# A nanobody against a DUF4298 protein, one variant at a time

The target is a DUF4298 domain-containing protein from the Chryseobacterium group, possibly one domain of a longer chain.

Target sequence: MEIDLERITEMENALNQTDQLIKEMENLLKKWEENLPNYQKLYNYYYSEEWSKDFEAANENKFPVGFPHGVLSEDAAYNTLGDFRELSLRMLKIGVKGVE

The binder is a nanobody, a single antibody domain that reaches its target mainly through three loops, CDR1, CDR2 and CDR3.

Starting nanobody: QVQLQESGGGLVQAGSSLRLACAATGSTSSIGMLGWYRQAPGKQRGMVAIIKDHDSTNYADSVKGRFTISRDNAKNTVYLQMNSLKPEDTATYYCHAKERSRLLAGGEPDEYWGQGTQVTVSS

The predicted pose of the binder on its target:
């Protein structure tokens, strides 16, 4: 009755789960930061006249068979840019909670 | 959710103008893209004009220079000013709204459509 093994086990599990999450988050944040230039390039392209010209070329079937051009659908780039920005906002909100 | 109601359609002569309006009601604060699509009989629905964040706009080539999309955030209303109308512009025009992020929808629909308003342009 001097040692609470159930409490120690629970805390060991919490430690291990937090350590695992730290490793995964560090790797993801590094990739996220490295991708910021790609996000900016896609944003600038999607809101440009070049995107509009390329969109119309896709509608006219001017690309080689099998050439990937999903970025020229009406909303694929919009969805990706929006989701990237939303997750960036969530990182800010969650980060505030972690340092309180 | 979001409900969209179009108005302003009708029968007009070629060369005339019309202004379509689409009033949005409901949970509109997360809407990041508004637009107009049209469908003529026997054709697929196609984009006419869209307006996004920062009032960035895109138009179908067939309407550039003739149509102007705009919005009034205070009235939650998007407009399509259609000038120099041609018989080829005859179609049902649908208002469309899309959430700023699919992640905001929480499993609910992330886009909304109106019931459509008919525009008929005679020679």
């Amino acid at each position: 009755m001097e040692i609470d093994l159930e409490r120690i086990t629970e805390m060991e599990n919490a430690l291990n789960q937090t350590d695992q999450l730290i490793k995964e988050m560090e790797n993801l944040l590094k990739k996220w930061e490295e991708n910021l230039p790609n996000y900016q390039k896609l944003y600038n392209y999607y809101y440009s006249e070049e995107w509009s010209k390329d969109f119309e070329a896709a509608n006219e079937n001017k690309f080689p068979v099998g050439f990937p051009h999903g970025v020229l659908s009406e909303d694929a780039a919009y969805n990706t840019l929006g989701d990237f920005r939303e997750l960036s906002l969530r990182m800010l909100k969650i980060g505030v909670k972690g340092v309180e | 959710q979001v409900q969209l109601q179009e108005s302003g359609g009708g029968l007009v002569q070629a060369g005339s103008s019309l202004r379509l309006a689409c009033a949005a009601t409901g949970s509109t604060s997360s809407i990041g893209m508004l637009g107009w699509y049209r469908q003529a009989p026997g054709k697929q629905r196609g984009m006419v004009a869209i307006i996004k964040d920062h009032d960035s706009t895109n138009y179908a080539d067939s309407v550039k220079g003739r149509f102007t999309i705009s919005r009034d955030n205070a009235k939650n209303t998007v407009y399509l000013q259609m000038n120099s109308l041609k018989p080829e512009d005859t179609a049902t025009y649908y208002c469309h709204a899309k959430e700023r992020s699919r992640l905001l929808a929480g499993g609910e629909p992330d886009e909304y459509w109106g019931q459509g308003t008919q525009v008929t342009v005679s020679s």

Both chains are numbered sequentially from their first residue. The structures and binding outcomes described here all come from a computer model's predictions; none has been measured.

The site is mostly helical and rich in aromatic and acidic side chains. In the starting pose, CDR2 sits over the target's Tyr46, Tyr47 and Ser52. CDR1 meets the target's Tyr78, and CDR3 runs from Asp75 and Tyr78 past Asn79 and Asp83 to Glu86, Leu87 and Arg90. Each variant below changes the best design so far, and its substitutions are kept only if the prediction improves.

## 1. Three loops at once

What happens with Gly32Thr/Ser56Asp/Arg100Trp/Ser101Asp? The variant is predicted to impair binding, so the starting design stays. Before the change, the backbone of Gly32 (CDR1) hydrogen-bonds to the target's Tyr78, Ser56 (CDR2) rests against Tyr47, and Ser101 (CDR3) hydrogen-bonds to Asp83 and touches Glu86. Arg100 is only marginally in contact. The variant's pose is too uncertain to read, but an acid at 101 would probably be repelled by Asp83 and Glu86.

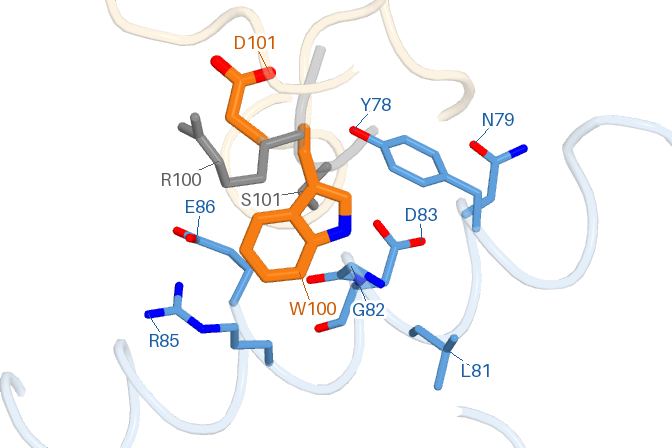
Arg100Trp and Ser101Asp near the target's Tyr78, Asp83 and Glu86, with the old side chains gray, the new ones orange and the target blue; the variant is laid onto the earlier design's pose. In every panel, a dashed line is a polar contact in that particular model; the text goes by what most predictions agree on, which may be fewer bonds.

## 2. An acid in CDR3

Does Glu99His matter at a CDR3 position that just grazes the target's Tyr78? Yes: computed binding goes up, and His99 is carried forward. The contact itself hardly changes, since histidine grazes Tyr78 much as glutamate did. A plausible reason is charge: the substitution removes a negative side chain from a loop that faces an acidic surface.

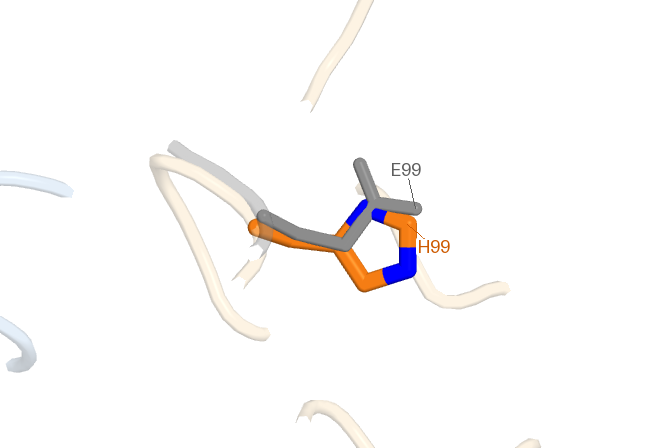
Glu99His in CDR3, with no target residue close enough to be drawn.

## 3. Polar and greasy swaps

Can the interface absorb Met33Leu/Asn58Tyr/Arg102Ala/Leu103Asp? Computed binding goes down sharply, and the best design so far is unchanged. Met33 (CDR1) packs against the target's Tyr78, and Asn58 (CDR2) hydrogen-bonds to Ser52 beside Trp51. In CDR3, Arg102 forms a salt bridge with Asp83, while Leu103 lies against Asp83, Glu86 and Leu87. No reliable pose shows what replaces these contacts. Alanine cannot form that salt bridge, which may be part of the loss, but the four substitutions cannot be separated.

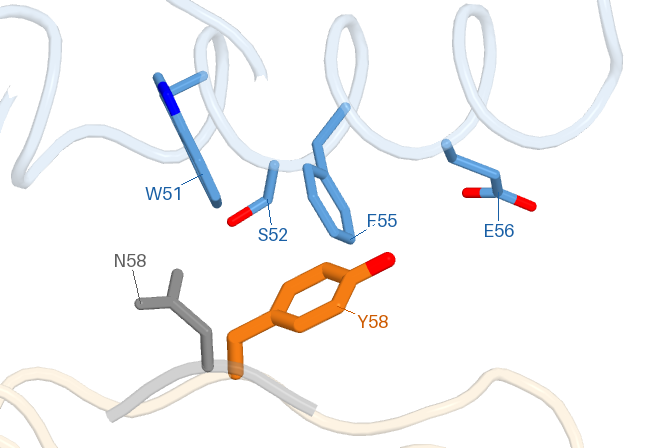
Asn58Tyr near the target's Trp51, Ser52, Phe55 and Glu56.

## 4. Bulk in CDR3

What if CDR1 and CDR3 change together, as Gly32Asn/Met33Pro/Arg102Ile/Leu104Trp? This variant is predicted to impair binding badly and is dropped. Gly32 and Met33 both offer backbone hydrogen bonds to the target's Tyr78, Arg102 pairs with Asp83, and Leu104 packs against Glu86. The new pose is unclear. Isoleucine has no charge to offer Asp83, a likely contributor, though any of the four could share the blame.

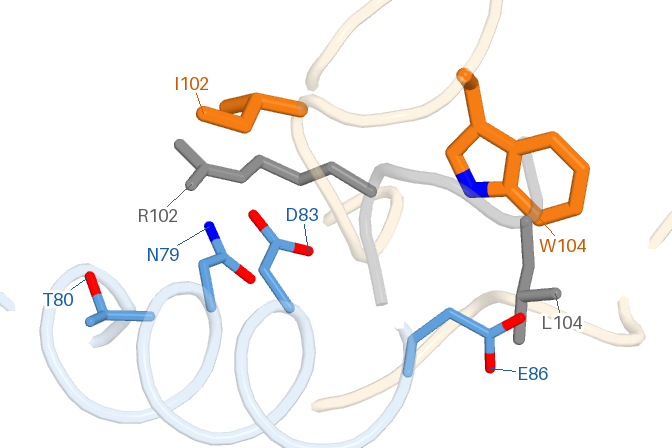
Arg102Ile and Leu104Trp near the target's Asn79, Asp83 and Glu86.

## 5. Small changes, one new acid

Are the milder-looking substitutions Gly32Ser/Asp53Glu/Tyr59Leu/Ser101Asp tolerated? No, computed binding goes down by a large margin, and the previous best stands. Asp53 and Tyr59, both in CDR2, make only marginal contact, with the target's Tyr47 and Tyr78 and with Glu56 respectively. Ser101 does more, hydrogen-bonding to Asp83 and touching Glu86. Again the pose cannot be trusted in detail, but a negative charge facing those two acids is a reasonable suspect.

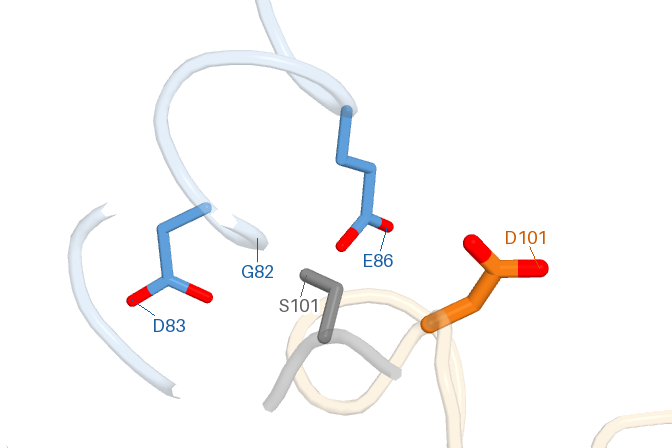
Ser101Asp near the target's Gly82, Asp83 and Glu86.

## 6. Losing a lysine, adding a tyrosine

How does Lys52Thr/Arg100Tyr fare? It is predicted to impair binding, so neither substitution is kept. Lys52 (CDR2) lies across the target's Tyr46, Tyr47 and Tyr78; the shorter Thr52 just reaches Tyr47. Tyr100 (CDR3), by contrast, gains packing on Gly82 and a hydrogen bond to Glu86, and the binder's His54 picks up Tyr43 and Tyr47. Those gains evidently don't compensate in the model, perhaps because threonine is too small to cover the tyrosines.

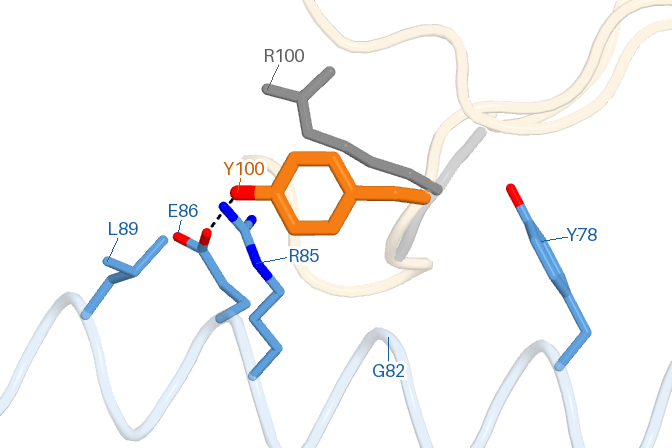
Arg100Tyr near the target's Tyr78, Gly82, Arg85 and Glu86.

## 7. Two aromatics

Would aromatic side chains suit this tyrosine-rich surface, as in Asp53Tyr/Arg102Phe? Computed binding goes down steeply, and the best design so far remains. Asp53 has little contact to lose, but Arg102 packs on the target's Asn79 and Asp83 and holds Asp83 through a salt bridge and a backbone hydrogen bond. The variant has no dependable pose. Phenylalanine is bulky but uncharged, so it probably cannot replace arginine's attraction to the acid.

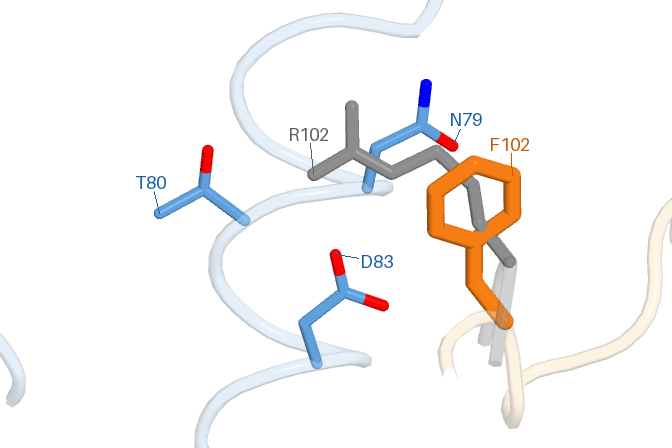
Arg102Phe near the target's Asn79, Thr80 and Asp83.

## 8. A larger residue at 101

Is there room for Met33Leu/Ser101Tyr? Apparently not: the pair is predicted to impair binding severely and is discarded. Met33 packs on the target's Tyr78, and Ser101 is a small residue fitted between Asp83 and Glu86. With no trustworthy pose, the new contacts are unknown. Tyrosine is much larger than serine and may crowd this spot, although the contribution of Met33Leu cannot be ruled out.

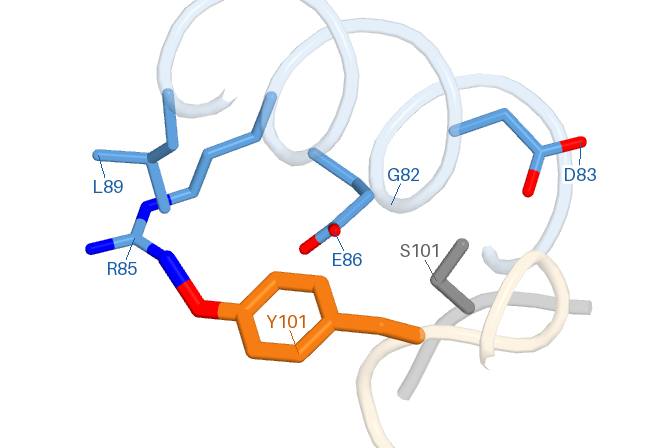
Ser101Tyr near the target's Asp83, Arg85 and Glu86.

## 9. Rebuilding CDR1 and CDR2

What does Met33Arg/Asp53Pro/Ser56Asn/Asn58His do? Computed binding goes up, and all four substitutions are carried forward. Arg33 keeps methionine's contacts with the target's Tyr78 and adds a salt bridge with Asp75 and hydrogen bonds to Tyr46 and the backbone of Glu74. Pro53 packs on Tyr47 and Tyr78, where Asp53 made slight contact. Asn56 gains a hydrogen bond to the backbone of Tyr47, and His58 bonds to both Ser52 and Glu56 while packing on Phe55. A positive charge beside Glu74 and Asp75 suits the site, but the gain belongs to the group.

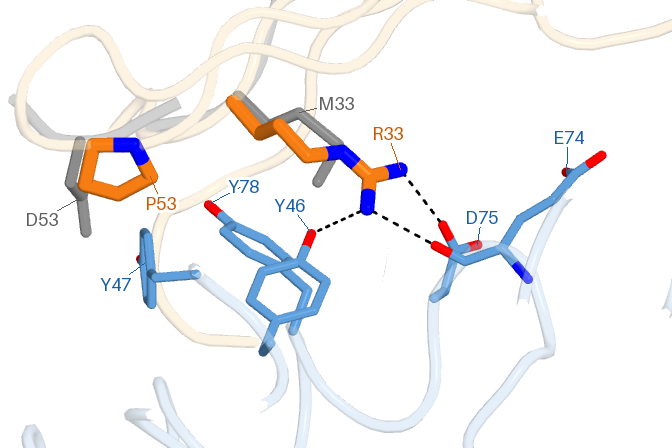
Met33Arg and Asp53Pro near the target's Tyr46, Tyr47, Glu74, Asp75 and Tyr78.

## 10. Two glutamates to glycine

Can residues with little or no contact still matter, as tested by Glu108Gly/Glu111Gly? Computed binding goes up, and both glycines stay. Glu108 (CDR3) has no steady contact before or after. Glu111, also in CDR3, sits near the target's Asp75, acid facing acid, and glycine removes that clash of charge. Relief from repulsion is the likeliest explanation, though the two substitutions are not tested apart.

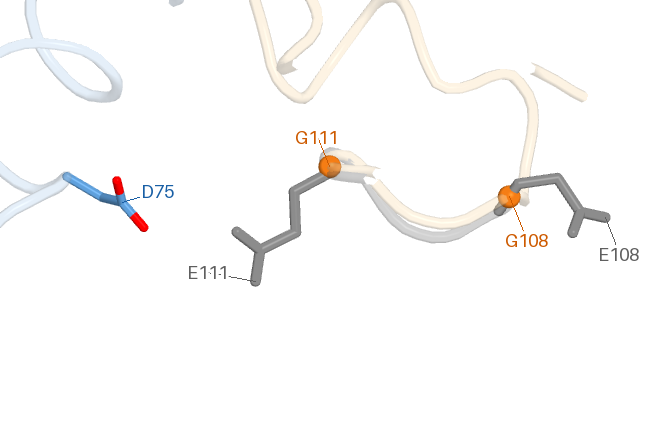
Glu111Gly and Glu108Gly near the target's Asp75.

## 11. An arginine near an acid

Does Tyr59Arg/Gly106Pro help? Computed binding is essentially unchanged, so the best design so far is kept. Arg59 (CDR2) grazes the target's Glu56 just as Tyr59 did, and residue 106 (CDR3) touches nothing steadily in either form. Elsewhere, the binder's Lys98 gains a salt bridge with Asp75, while its Asp110 comes near that same acid; the two may offset each other.

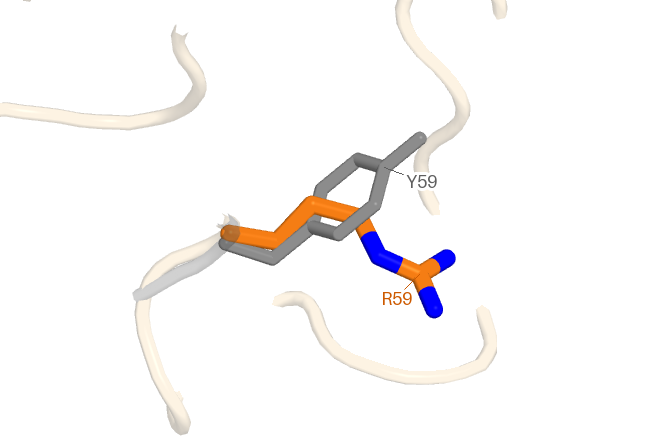
Tyr59Arg in CDR2, with no target residue close enough to be drawn.

## 12. Testing position 33 alone

What does Arg33Phe show on its own? It is predicted to impair binding, and Arg33 stays. Phe33 keeps the packing and the backbone hydrogen bond to the target's Tyr78, but loses the side-chain links to Tyr46, Glu74 and Asp75. The binder's Lys98 now forms a salt bridge with Asp75, yet the prediction still falls. This suggests that arginine's charge and polarity matter here, beyond simply filling space.

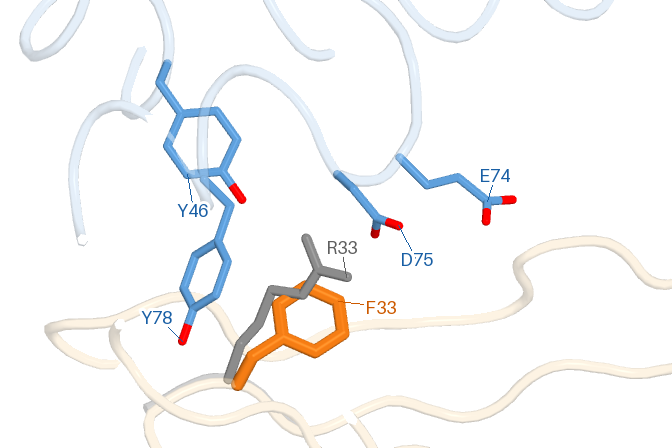
Arg33Phe near the target's Tyr46, Glu74, Asp75 and Tyr78.

## 13. Smaller at 101, larger at 104

Can CDR3 trade bulk between neighbors with Ser101Gly/Leu104Phe? The trade is predicted to impair binding and is not adopted. Gly101 loses the hydrogen bond to the target's Asp83 and the packing on Glu86, while Phe104 still packs on Glu86, as leucine did. The binder's Arg33 also loses its bond to Tyr46. Glycine has no side chain to make serine's hydrogen bond, a probable part of the cost.

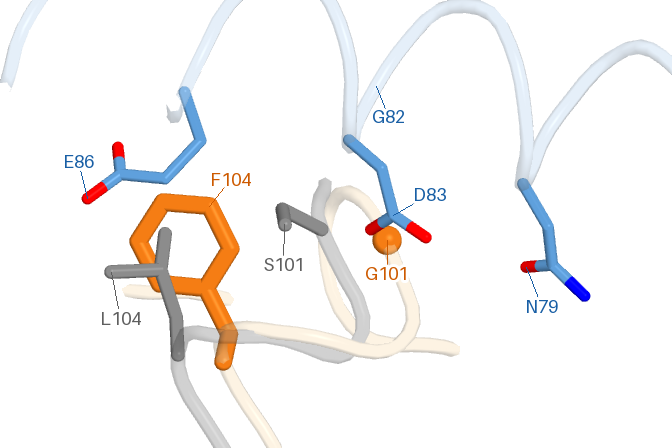
Ser101Gly and Leu104Phe near the target's Asn79, Asp83 and Glu86.

## 14. Away from the contacts

Does Leu34Asn/Tyr59Arg change anything? Hardly: computed binding holds level, and the existing design is retained. Residue 34 (CDR1) has no steady target contact as leucine or asparagine, and residue 59 only brushes the target's Glu56 in either form. With so little altered at the interface, a flat result is unsurprising.

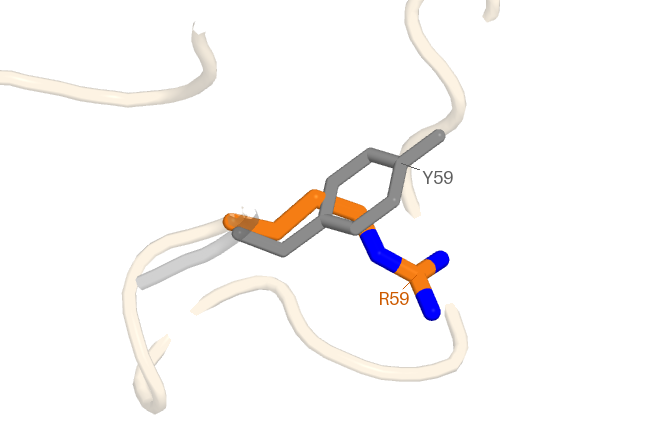
Tyr59Arg in CDR2, with no target residue close enough to be drawn.

## 15. Position 100 by itself

What does Arg100Tyr do alone? Computed binding stays about the same, so arginine remains. Arg100 has a backbone hydrogen bond to the target's Tyr78 but also sits near Arg85, a like charge. Tyr100 gives up both, keeping slight contact with Tyr78 and Gly82. Losing a bond and a repulsion together may explain the balance.

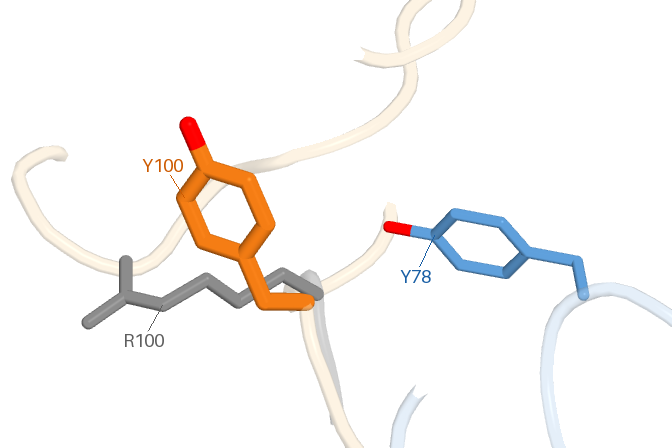
Arg100Tyr near the target's Tyr78.

## 16. Conservative swaps, plus Arg102

Will Gly32Ser/Asn56Asp/Ser101Thr/Arg102Tyr hold the interface? It is predicted to impair binding heavily, and nothing is carried over. At stake are Asn56's hydrogen bond to the backbone of the target's Tyr47, Ser101's bond to Asp83, and Arg102's salt bridge with Asp83. The pose is too doubtful to show which survive. Tyrosine lacks arginine's positive charge, so losing the salt bridge is a likely factor, not a proven one.

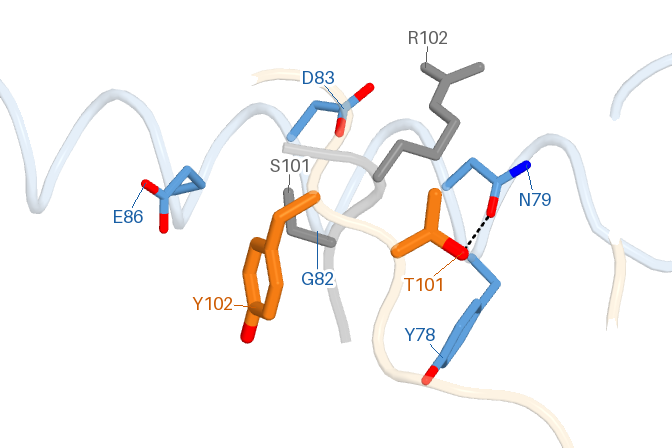
Arg102Tyr and Ser101Thr near the target's Asn79, Asp83 and Glu86.

## 17. Prolines in CDR3

Do two prolines, Gly106Pro/Asp110Pro, affect binding? The prediction barely moves, and the best design so far stays. Residue 106 has no steady contact, and Asp110 gives up only a slight touch on the target's Asn79. The binder's Tyr37 gains a hydrogen bond to Glu74 and Lys98 a salt bridge with Asp75, yet neither brings a visible benefit. The contacts don't explain why.

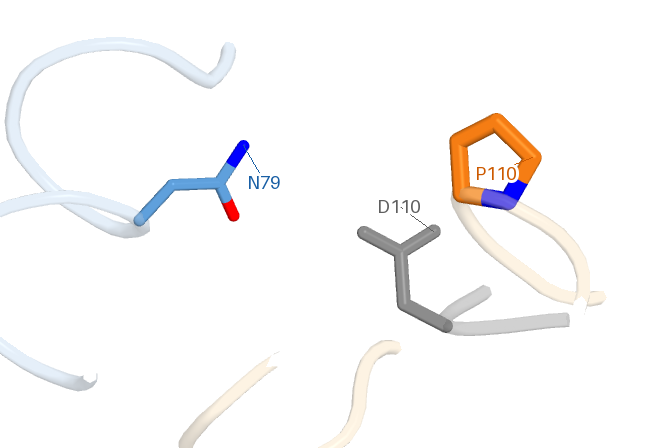
Asp110Pro near the target's Asn79.

## 18. Leucine or isoleucine

How much can Ile50Ser/Leu103Ile matter? A great deal: computed binding goes down far, and both originals are kept. Ile103 still packs on the target's Asp83, Glu86 and Leu87 but loses leucine's backbone hydrogen bond to Arg90. Ser50 (CDR2) loses a faint contact with Tyr46, and the binder's Arg33 and Lys52 drop their hydrogen bonds to that residue. These losses fit the direction, but don't fully account for the size of the fall.

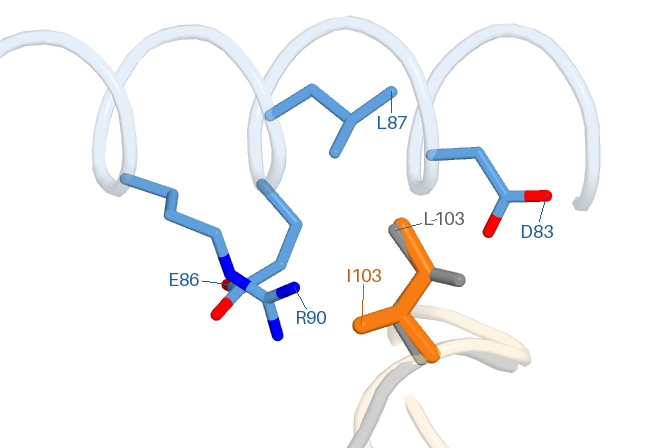
Leu103Ile near the target's Asp83, Glu86, Leu87 and Arg90.

## 19. Trimming four side chains

Can the design be pared back with His58Asn/His99Asn/Arg100Lys/Leu104Ala? It is predicted to impair binding, and the best design so far stands. Asn58 keeps the target's Trp51 and Ser52 but loses Phe55 and Glu56. Ala104 gives up the packing on Glu86, while Asn99 retains its backbone bond to Tyr78. Smaller side chains at 58 and 104 cover less of the target, which probably contributes.

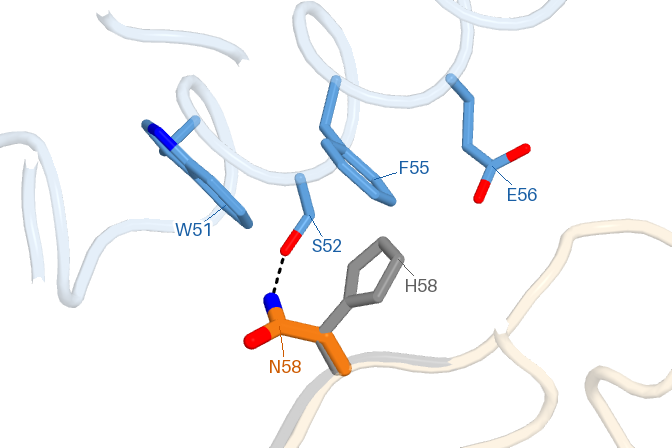
His58Asn near the target's Trp51, Ser52, Phe55 and Glu56.

## The best design overall

The overall best is the design reached with Glu108Gly/Glu111Gly, which also carries Glu99His and Met33Arg/Asp53Pro/Ser56Asn/Asn58His. Its computed binding is far better than the starting nanobody's, though the model is only moderately confident in the interface.

Final nanobody: QVQLQESGGGLVQAGSSLRLACAATGSTSSIGRLGWYRQAPGKQRGMVAIIKPHDNTHYADSVKGRFTISRDNAKNTVYLQMNSLKPEDTATYYCHAKHRSRLLAGGGPDGYWGQGTQVTVSS

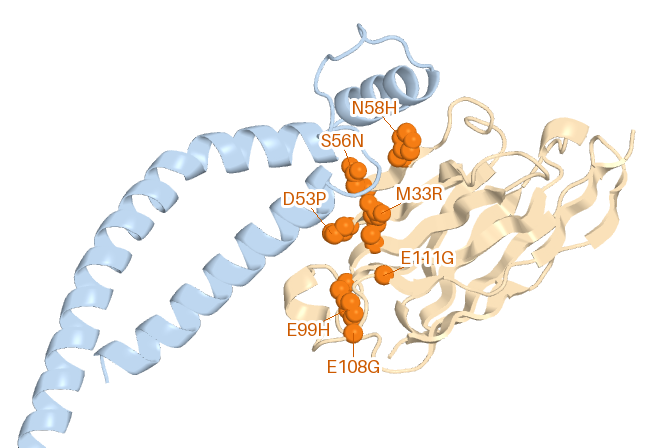
The whole final complex, with the target pale blue, the binder pale orange, and the side chains that differ from the start shown as orange spheres.

## What this target wants from a binder

The predictions favor positive or polar side chains facing the target's acids. Arg33 is the clearest case, because phenylalanine alone lowers the prediction. Arg102, opposite Asp83, looks just as important: alanine, isoleucine, phenylalanine and tyrosine all coincide with large losses, though always alongside other substitutions.

Beside Arg102, the predictions favor a small serine at 101 and leucines at 103 and 104. No replacement tried at these positions helps, but none is tested alone. In CDR2, Lys52 covers tyrosines, Pro53 packs on them, Asn56 bonds to Tyr47, and His58 reaches Ser52 and Glu56. Their individual shares remain unsettled.

What to avoid is extra negative charge. Removing glutamates at 99, 108 and 111 accompanies gains, while variants that add aspartate at 56, 101 or 103 all lose. Positions with little contact, such as 34, 106 and 110, appear more forgiving, as does 100 when arginine becomes tyrosine. They are better places for other needs than for seeking affinity, which here remains a prediction until someone measures it.